The target is a HigA family addiction module antitoxin from Xanthomonadaceae.

Target sequence: MAEDPKIQTRLSGPTRHPALSGLVIQTFLNGLARALDVPATRIHSIVHGERAISADTAARLARHFGGDAASWLALQATYELKTLPNRSEIERNVQPRVAA

Starting antibody Fv, numbered sequentially along each chain: VH: QVQLQESGPGLVKPSETLSLTCTVSGGSVSSGFQDWGWIRQPPGKGLEWIGSIFFGRRTNYNPSLKSRVTISVDTSKNQFSLKMNSMTAADTAVYYCARHISLLLFLLYPENDDDFDYWGQGTLVTVSS VL: QSALTQPPSVSGAPGQRVAISCTGSSANTGDALVVHWYQQLPRTAPKLLIYGSDIRLSGVPDRFSGSQSGTSASLVITGLQPEDEADYFCQSEDIEKLIYVFGTGTKVTVL

Here is the predicted structure of the unmutated complex.
């Protein structure tokens, strides 16, 4: 399988800050992966929006930084709702259920 | 908009304990995944991070100060506080409270970059007999 | 140890370029470090300029730029203006140790 391009370059669009691509951020994220005891590719994928924070990752974040896993998962859910790209399409195409 | 204001005594005797309080307005001290921290600056000198509190429970301290520093949160008053024991003349400084966003949280969940950091105006604490 | 090393001062004429270095000690040189930059005008609290090595915050003029290679970072001011005269501090963030370390500070003088 061909080597994946750097995740930062794929996610330079409006949902991730484009200035965060590069070796310094990659090295910083490798440090986070070591702290969480996960593969670096998991962290890079999460930061670049290719992968959501799982229950496993949330538990590891809570252990390292504090808080609790549920709070980390709630943060993810809140962000996804705030940045939902197709809200207008959903509102057009999915009608509320009308009570009888 | 978040605003921070330090309060506490401006004069502390040697060997005594400093207590400072930071009152947060325009936001909640318990909201989000922000570090609420204390930084000091001796007159004419550089900045020194004292410590921070995350989620109102998890504290991280400058290793050189950790034996005599405690940071705590009072969510009912929307405040966080610094307690520093065994003050000496070397501890004379302007003390700032501040809110910082962790680089991790910015990378995961970018928000408005106007809200990256907020600082209080600082309060001078002099340690003198 | 604690402080990152910065030159005590740099100076330049209006319109010139100045650069401020920030170098970690061996205690501050882990892979998990990233450097932020603050400007402190006289008698005011510091203000964040550059976050995450090279991200310029909203309202910061584009004549300010940051870069980092390993444990060495640099803040560059091009087109130096009189209002840029201030103290500048770097700060490292260590995601593994969960600590922050400020640099020793640099006074920028506009001649």
């Amino acid at each position: 399988m061909a080597e994946d391009p750097k995740i930062q370059t794929r996610l330079s669009g409006p949902t991730r800050h484009p200035a965060l691509s590069g070796l310094v951020i990659q090295t910083f994220l490798n440090g986070l992966a070591r702290a969480l005891d996960v593969p670096a590719t998991r962290i890079h994928s999460i930061v670049h929006g290719e992968r959501a924070i799982s229950a496993d990752t949330a538990a590891r974040l809570a252990r390292h930084f504090g808080g609790d896993a549920a709070s980390w998962l709630a943060l993810q859910a809140t962000y996804e709702l705030k940045t939902l790209p197709n809200r207008s399409e959903i509102e057009r195409n999915v009608q509320p259920r009308v009570a009888a | 908009q978040v605003q921070l204001q330090e309060s506490g005594p401006g004069l502390v005797k040697p060997s005594e304990t400093l207590s400072l309080t930071c009152t947060v307005s325009g936001g909640s001290v318990s909201s989000g995944f922000q570090d609420w921290g204390w930084i000091r600056q001796p007159p004419g000198k550089g900045l020194e991070w004292i410590g921070s509190i995350f989620f109102g429970r998890r504290t991280n301290y400058n290793p050189s100060l950790k034996s005599r520093v405690t940071i705590s949160v009072d969510t009912s008053k929307n405040q966080f506080s610094l307690k520093m024991n065994s003050m000496t003349a070397a501890d004379t400084a302007v003390y700032y409270c501040a809110r910082h966003i962790s680089l991790l949280l910015f990378l995961l969940y970018p928000e408005n970059d106007d809200d990256f950091d907020y600082w209080g105006q600082g309060t001078l604490v002099t340690v003198s007999s | 140890q604690s402080a990152l090393t910065q030159p005590p001062s740099v100076s330049g004429a209006p319109g010139q370029r100045v650069a401020i270095s920030c170098t970690g000690s061996s205690a501050n040189t882990g892979d998990a470090l990233v450097v932020h930059w603050y400007q402190q005008l006289p008698r005011t609290a510091p203000k964040l300029l550059i976050y995450g090595s090279d991200i310029r915050l909203s309202g910061v003029p584009d004549r300010f730029s940051g870069s980092q290679s390993g444990t060495s970072a640099s803040l560059v001011i091009t087109g130096l203006q009189p209002e840029d005269e201030a103290d500048y501090f770097c700060q490292s963030e260590d995601i593994e140790k969960l600590i922050y370390v400020f640099g020793t500070g640099t006074k920028v003088t506009v001649l």

All structures and binding effects here are predictions rather than measurements, and they may be mistaken.

## Mutant 1: heavy 54, light 32

Heavy F54→Y with light A32→V is predicted to be deleterious. Heavy F54 packs against target F65 and W72, but tyrosine keeps only F65, perhaps because its hydroxyl suits this nonpolar patch poorly. Light V32 reaches target L23 and T27, while neighboring light D31 loses T27. The starting design remains the parent sequence.

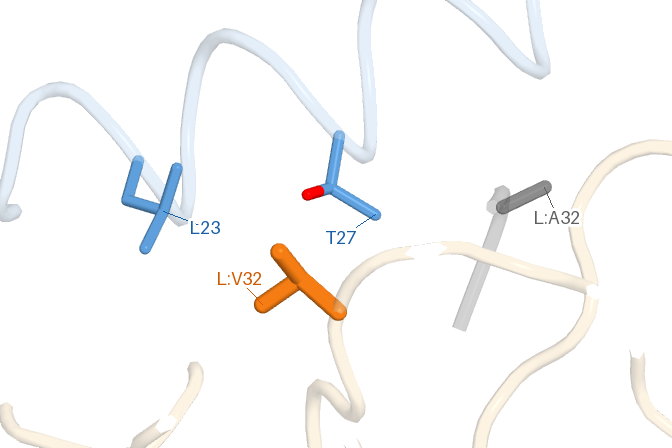
Light A32→V near target L23 and T27, with the old binder overlaid on the new pose, the old side chain gray, the new one orange and target residues blue. Only one of the repeated predictions is pictured each time, with dashes for its possible hydrogen bonds; a bond that most other predictions lack is treated as absent in the text.

## Mutant 2: heavy 110, light 96

Predicted binding is weaker with heavy P110→T and light E96→F. In heavy CDR3, threonine loses the proline's contact with target Y79. In light CDR3, phenylalanine gives up a salt bridge to target R34 and packing on G31, retaining only A35. The large ring appears to offer little in exchange.

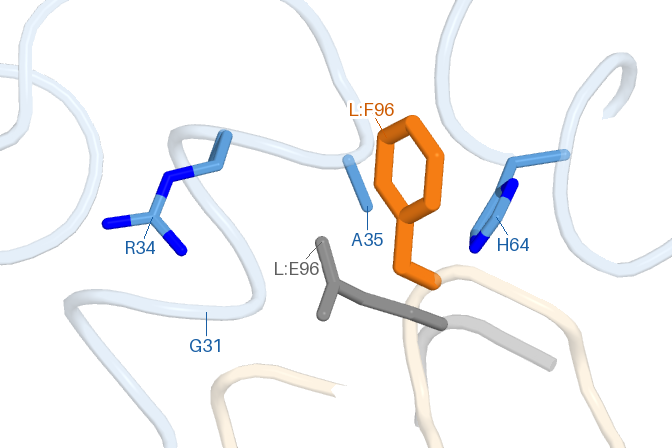
Light E96→F with target G31, R34, A35 and H64.

## Mutant 3: heavy 104, 106 and 107

With heavy L104→E, F106→L and L107→S, the antibody is less likely to bind, by the model. The pose shifts. Heavy E104 hydrogen-bonds to target H64 but loses W72, heavy L106 loses target L20, and heavy S107 trades target L20, F28 and V47 for L29. Placing a charge and a hydroxyl against a hydrophobic surface probably costs more than one hydrogen bond repays.

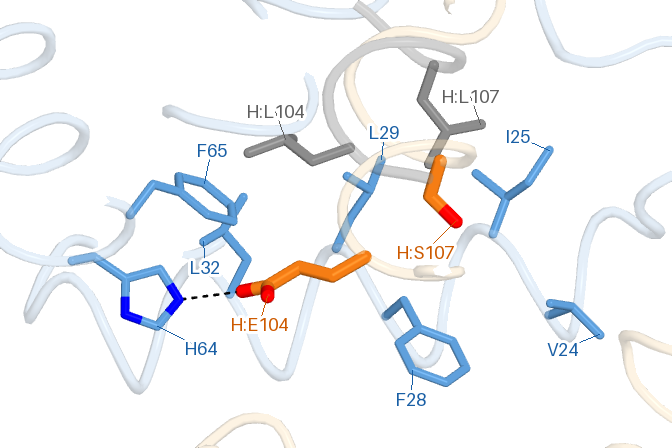
Heavy L104→E and L107→S among target I25, F28, L29, L32, H64 and F65.

## Mutant 4: heavy 103, light 54

Heavy L103→F with light D54→L is expected to enhance affinity. Heavy F103 keeps target F28 and adds L20. In light CDR2, an aspartate that only grazes target A19 becomes a leucine resting on L20 and V24. Both plausibly help bury the same nonpolar patch, though their contributions cannot be separated. This mutant becomes the parent sequence.

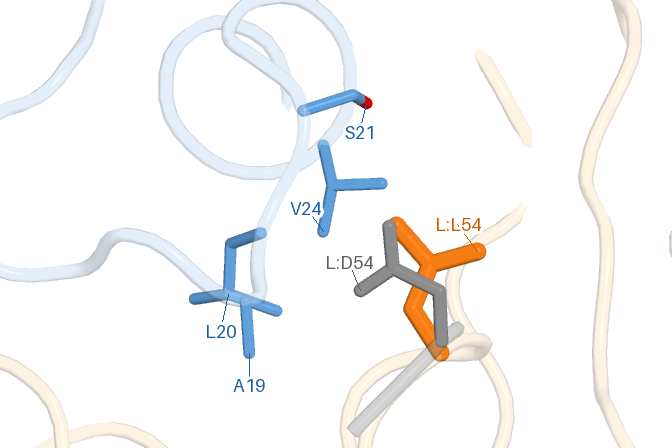
Light D54→L beside target A19, L20, S21 and V24.

## Mutant 5: heavy 54, 104 and 111

The combination of heavy F54→L, L104→F and E111→L is predicted to be neutral. In a shifted pose, heavy F104 meets target L29, L32, V47, L61, F65 and W72, whereas the leucine touches F28 and F65. Heavy L54 packs on target F65, and heavy L111 loses the glutamate's contact with target T83. Gains and losses may cancel, and none of these substitutions is kept.

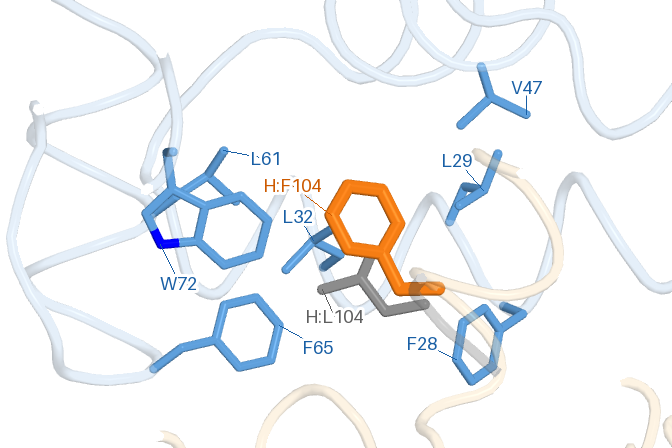
Heavy L104→F among target F28, L29, L32, V47, L61, F65 and W72.

## Mutant 6: light 95 and 96

Light I95→V and E96→V together give a predicted gain. Light V95 loses target G31 but retains F28, L32, F65 and a backbone hydrogen bond to H64. Light V96 rests on target G31, with no salt bridge to R34. These local losses do not explain the result, although smaller side chains may let the antibody settle differently: heavy L108 now reaches target V47, and light V34 regains target F28. Both valines enter the parent sequence.

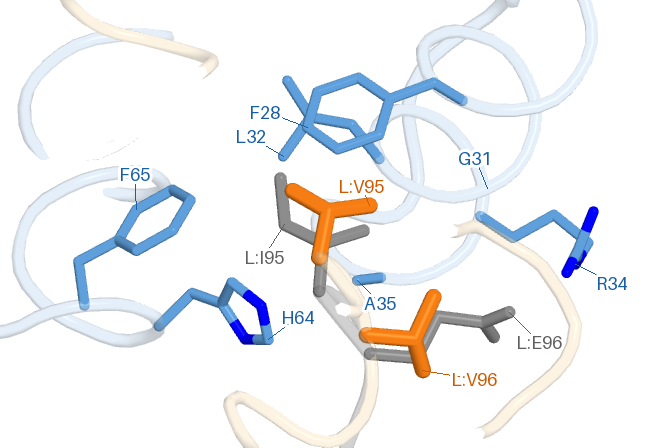
Light I95→V and E96→V with target F28, G31, L32, R34, H64 and F65.

## Mutant 7: heavy 107 and 109

Heavy L107→R with Y109→M is expected to reduce affinity sharply. The arginine loses target F28 and sits near target R16, where like charges should repel. Methionine keeps target L75 but not the tyrosine's contacts with Q76 and Y79, and the pose moves.

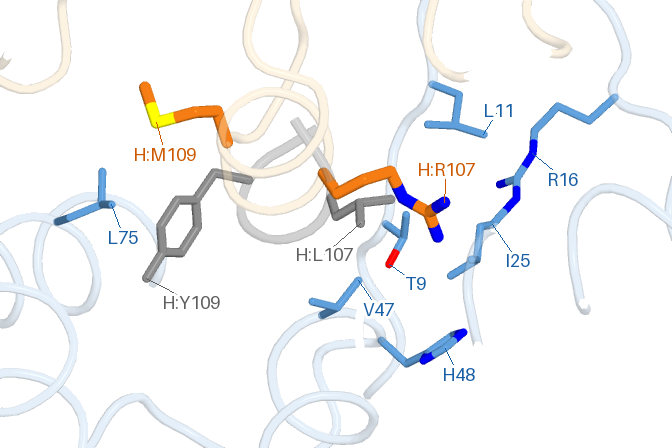
Heavy L107→R and Y109→M near target R16, V47 and L75.

## Mutant 8: heavy 110, light 95 and 96

A predicted loss follows heavy P110→F, light V95→I and light V96→D. Heavy F110 packs on target H17, while adjacent heavy Y109 lets go of target Q76 and Y79. Light I95 makes the same contacts as valine. Light D96 gives up target G31 without restoring the R34 salt bridge, so its charge seems to lack a partner.

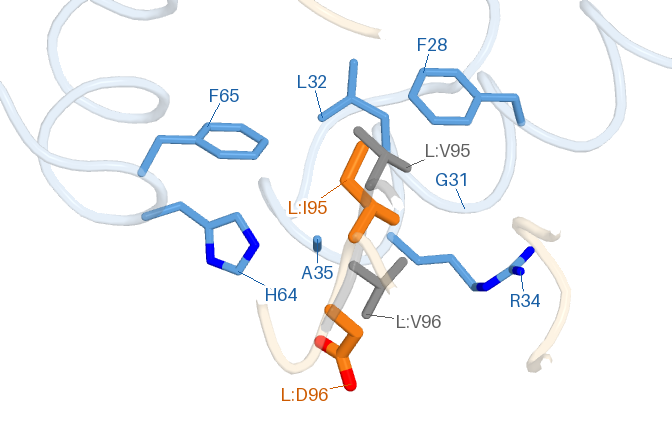
Light V95→I and V96→D with target F28, G31, L32, R34, H64 and F65.

## Mutant 9: heavy 104, light 58

Predicted binding is much weaker with heavy L104→R and light S58→D. Light position 58 has no stable contact with the target in either form. Heavy R104 keeps target F65 but loses L32, and its charge in this hydrophobic pocket is the likelier cause.

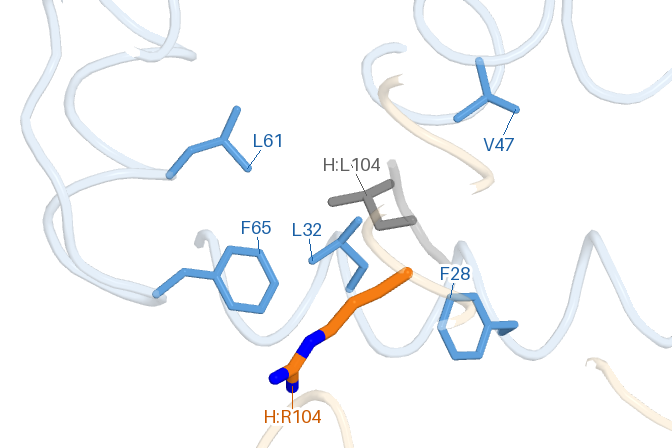
Heavy L104→R with target F28, L32, V47, L61 and F65.

## Mutant 10: heavy 105 and 108

Heavy L105→G with L108→M is predicted to be strongly deleterious. Glycine removes the side chain lying against target W72 and may loosen the loop. Methionine leaves target I46 and V47 for I53. The pose changes, and heavy F54 loses target F65 and G66, suggesting disruption beyond CDR3.

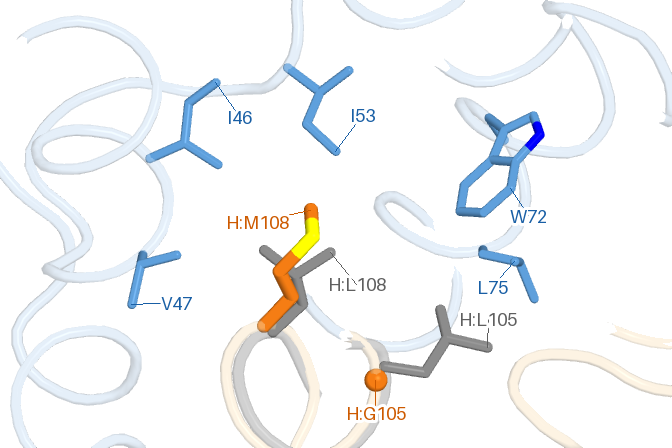
Heavy L105→G and L108→M near target I46, V47, I53 and W72.

## Mutant 11: heavy 54, light 34

The antibody carrying heavy F54→L and light V34→L is far less likely to bind, by the model. Heavy L54 retains target F65 but loses G66 and W72, and nearby heavy F55 and R58 also shed contacts. Light L34 touches target F28, just as valine does. Because heavy F54→L also occurs in the neutral mutant 5, it cannot simply take the blame.

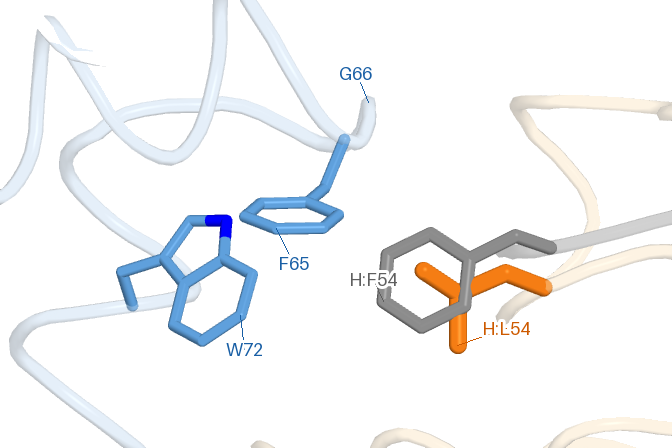
Heavy F54→L beside target F65, G66 and W72.

## Mutant 12: heavy 33, light 96

Heavy F33→Y and light V96→I bring a large predicted loss. In heavy CDR1, tyrosine hydrogen-bonds to the backbone of target L75 but stops packing on S71 and W72. Light I96 adds target L32 and H64, while heavy R58 loses its hydrogen bond to the backbone of target R63. The added bulk may displace existing interactions.

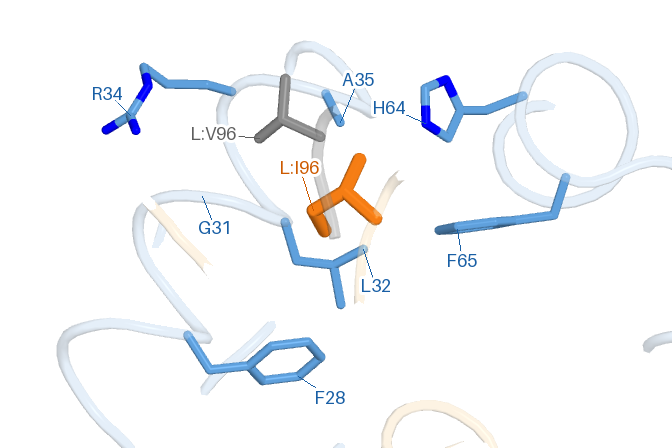
Light V96→I with target G31, L32 and H64.

## Mutant 13: heavy 33 and 107

Heavy F33→V with L107→N is expected to reduce affinity greatly. Valine holds target W72 and L75 but loses S71. Asparagine keeps target F28, yet in the shifted pose neither it nor heavy L108 reaches target V47. As with serine and arginine, a polar side chain at heavy 107 seems ill suited to its nonpolar surroundings.

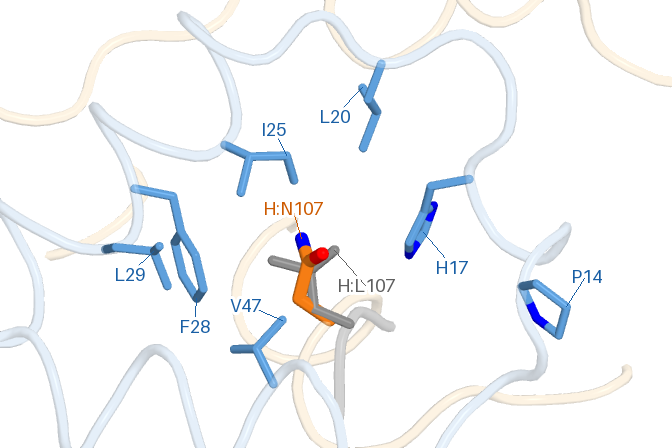
Heavy L107→N among target I25, F28, L29 and V47.

## Mutant 14: heavy 108, light 34

Pairing heavy L108→W with light V34→L makes predicted binding far weaker. Tryptophan leaves target I46 and V47 for P14, I53 and L75, perhaps because it cannot fit the leucine's place. The pose shifts, and heavy Y109 loses target Q76 and Y79. Light L34 adds target V24, but both mutants containing it fare badly, so it too is suspect.

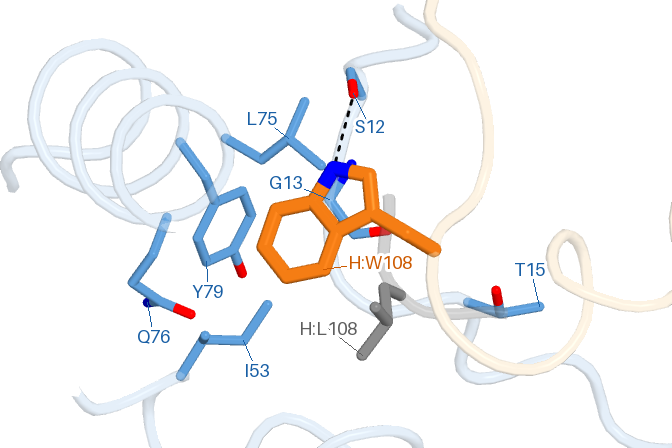
Heavy L108→W near target I53, L75, Q76 and Y79.

## Mutant 15: heavy 56, 104 and 105

Heavy G56→S, L104→F and L105→M are together predicted to be beneficial. In heavy CDR2, serine adds a hydrogen bond to the backbone of target F65 and packs on F65 and G66, where glycine has no stable contact. Heavy F104 extends the leucine's contacts with target L32 and F65 to F28, L29, L61 and W72. Heavy M105 stays on target W72.

Filling the pocket is an attractive explanation, but heavy F104 also appears in the neutral mutant 5, so the accompanying substitutions probably matter. All three join the parent sequence.

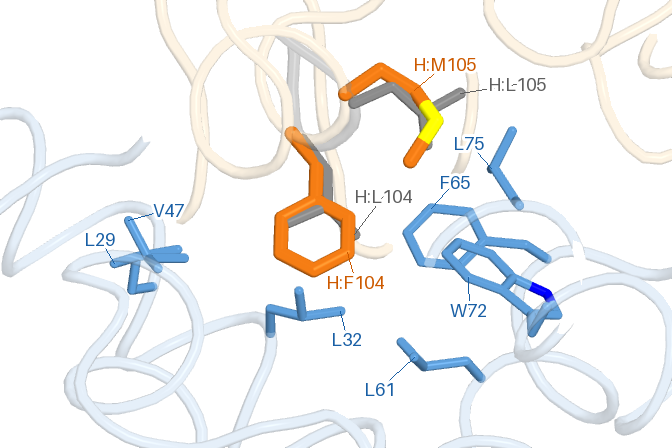
Heavy L104→F and L105→M with target L29, L32, L61, F65 and W72.

## Mutant 16: heavy 106 and 107

Heavy F106→D with L107→M produces a large predicted loss. Aspartate exchanges packing on target H17 for a salt bridge to R10, and the pose moves. Methionine preserves target F28, L29 and V47 and adds L20. Removing the ring may be the costlier change, though the contacts do not settle this.

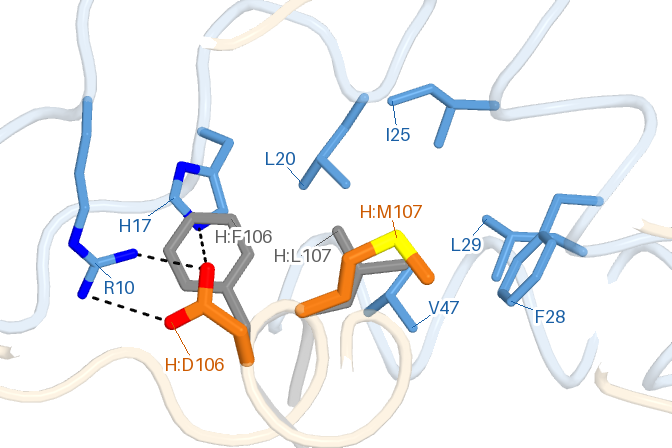
Heavy F106→D and L107→M near target R10, H17, L20, F28, L29 and V47.

## Mutant 17: heavy 103 and 110

Predicted binding is essentially unchanged by heavy F103→L and P110→G. Leucine keeps target F28 and adds I25, while the backbone hydrogen bond at heavy 110 switches from target Y79 to R16. Neither the ring nor the proline appears indispensable here, but the parent sequence stays as it is.

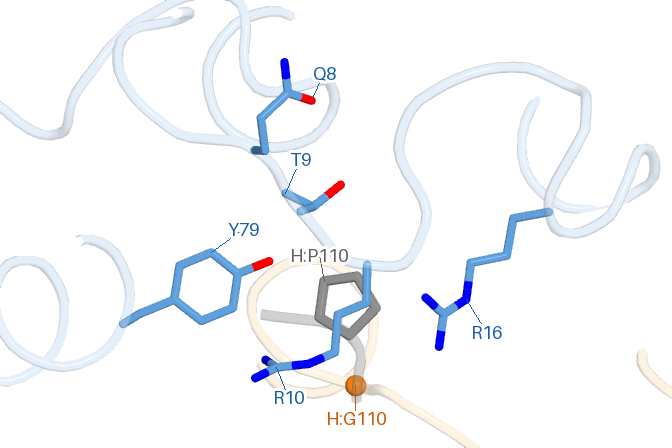
Heavy P110→G near target R16 and Y79.

## Mutant 18: heavy 104 and 111

With heavy F104→E and E111→D, the antibody is much less likely to bind, by the model. No reliable pose emerges, so the new contacts are unknown. The substitutions replace the ring in the hydrophobic pocket with a charge and shorten the side chain that forms a salt bridge with target K82. The first seems more damaging, consistent with mutants 3 and 9.

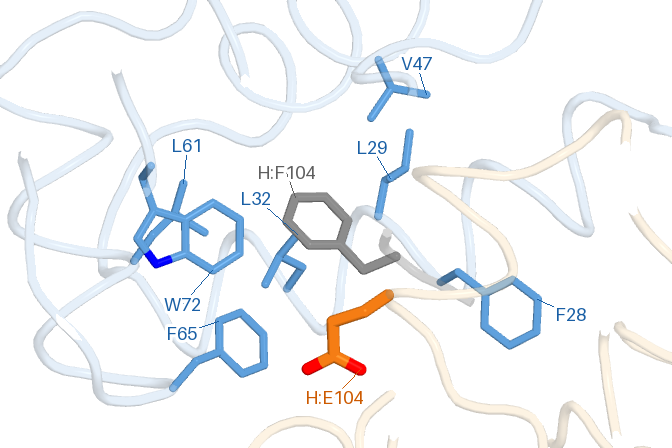
Heavy F104→E with target F28, L29, L32, V47, L61, F65 and W72.

## What the predictions favor

Mutant 15 is the best design overall, with a confidently modelled interface and much stronger predicted binding than the start. It carries heavy G56→S, L103→F, L104→F and L105→M, plus light D54→L, I95→V and E96→V.

Final sequence: VH: QVQLQESGPGLVKPSETLSLTCTVSGGSVSSGFQDWGWIRQPPGKGLEWIGSIFFSRRTNYNPSLKSRVTISVDTSKNQFSLKMNSMTAADTAVYYCARHISFFMFLLYPENDDDFDYWGQGTLVTVSS VL: QSALTQPPSVSGAPGQRVAISCTGSSANTGDALVVHWYQQLPRTAPKLLIYGSLIRLSGVPDRFSGSQSGTSASLVITGLQPEDEADYFCQSEDVVKLIYVFGTGTKVTVL

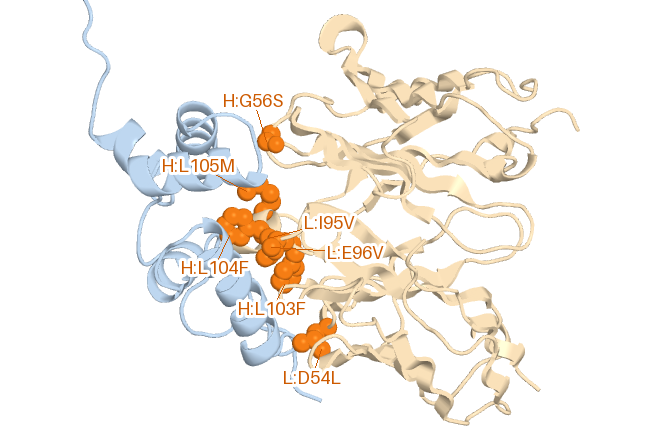
The final complex, with the target pale blue, the antibody pale orange and side chains that differ from the start as orange spheres.

The predictions favor a hydrophobic heavy CDR3 at the center of the interface. Phenylalanine at heavy 104 fits among target F28, L29, L32, L61, F65 and W72, supported by leucines at heavy 107 and 108 against target V47. Heavy 103 accepts leucine or phenylalanine, and heavy 105 leucine or methionine. The preferred designs keep rings at heavy 33, 106 and 109, facing target L75, H17 and Y79, respectively.

Around this core, the model favors leucine at light 54 near target L20 and compact valines at light 34, 95 and 96. Polar residues fit where they have partners: heavy S56 and R58 with the backbone of target F65 and H64, heavy E111 with target K82, and light D31 with target R34.

Since substitutions are always combined, the cautions are inferences too. The predictions argue against charge at heavy 104, polar side chains at heavy 107, glycine at heavy 105, and extra bulk at heavy 108 or light 34 and 96. A new hydrogen bond or salt bridge is unlikely to repay the loss of well-fitted hydrophobic packing.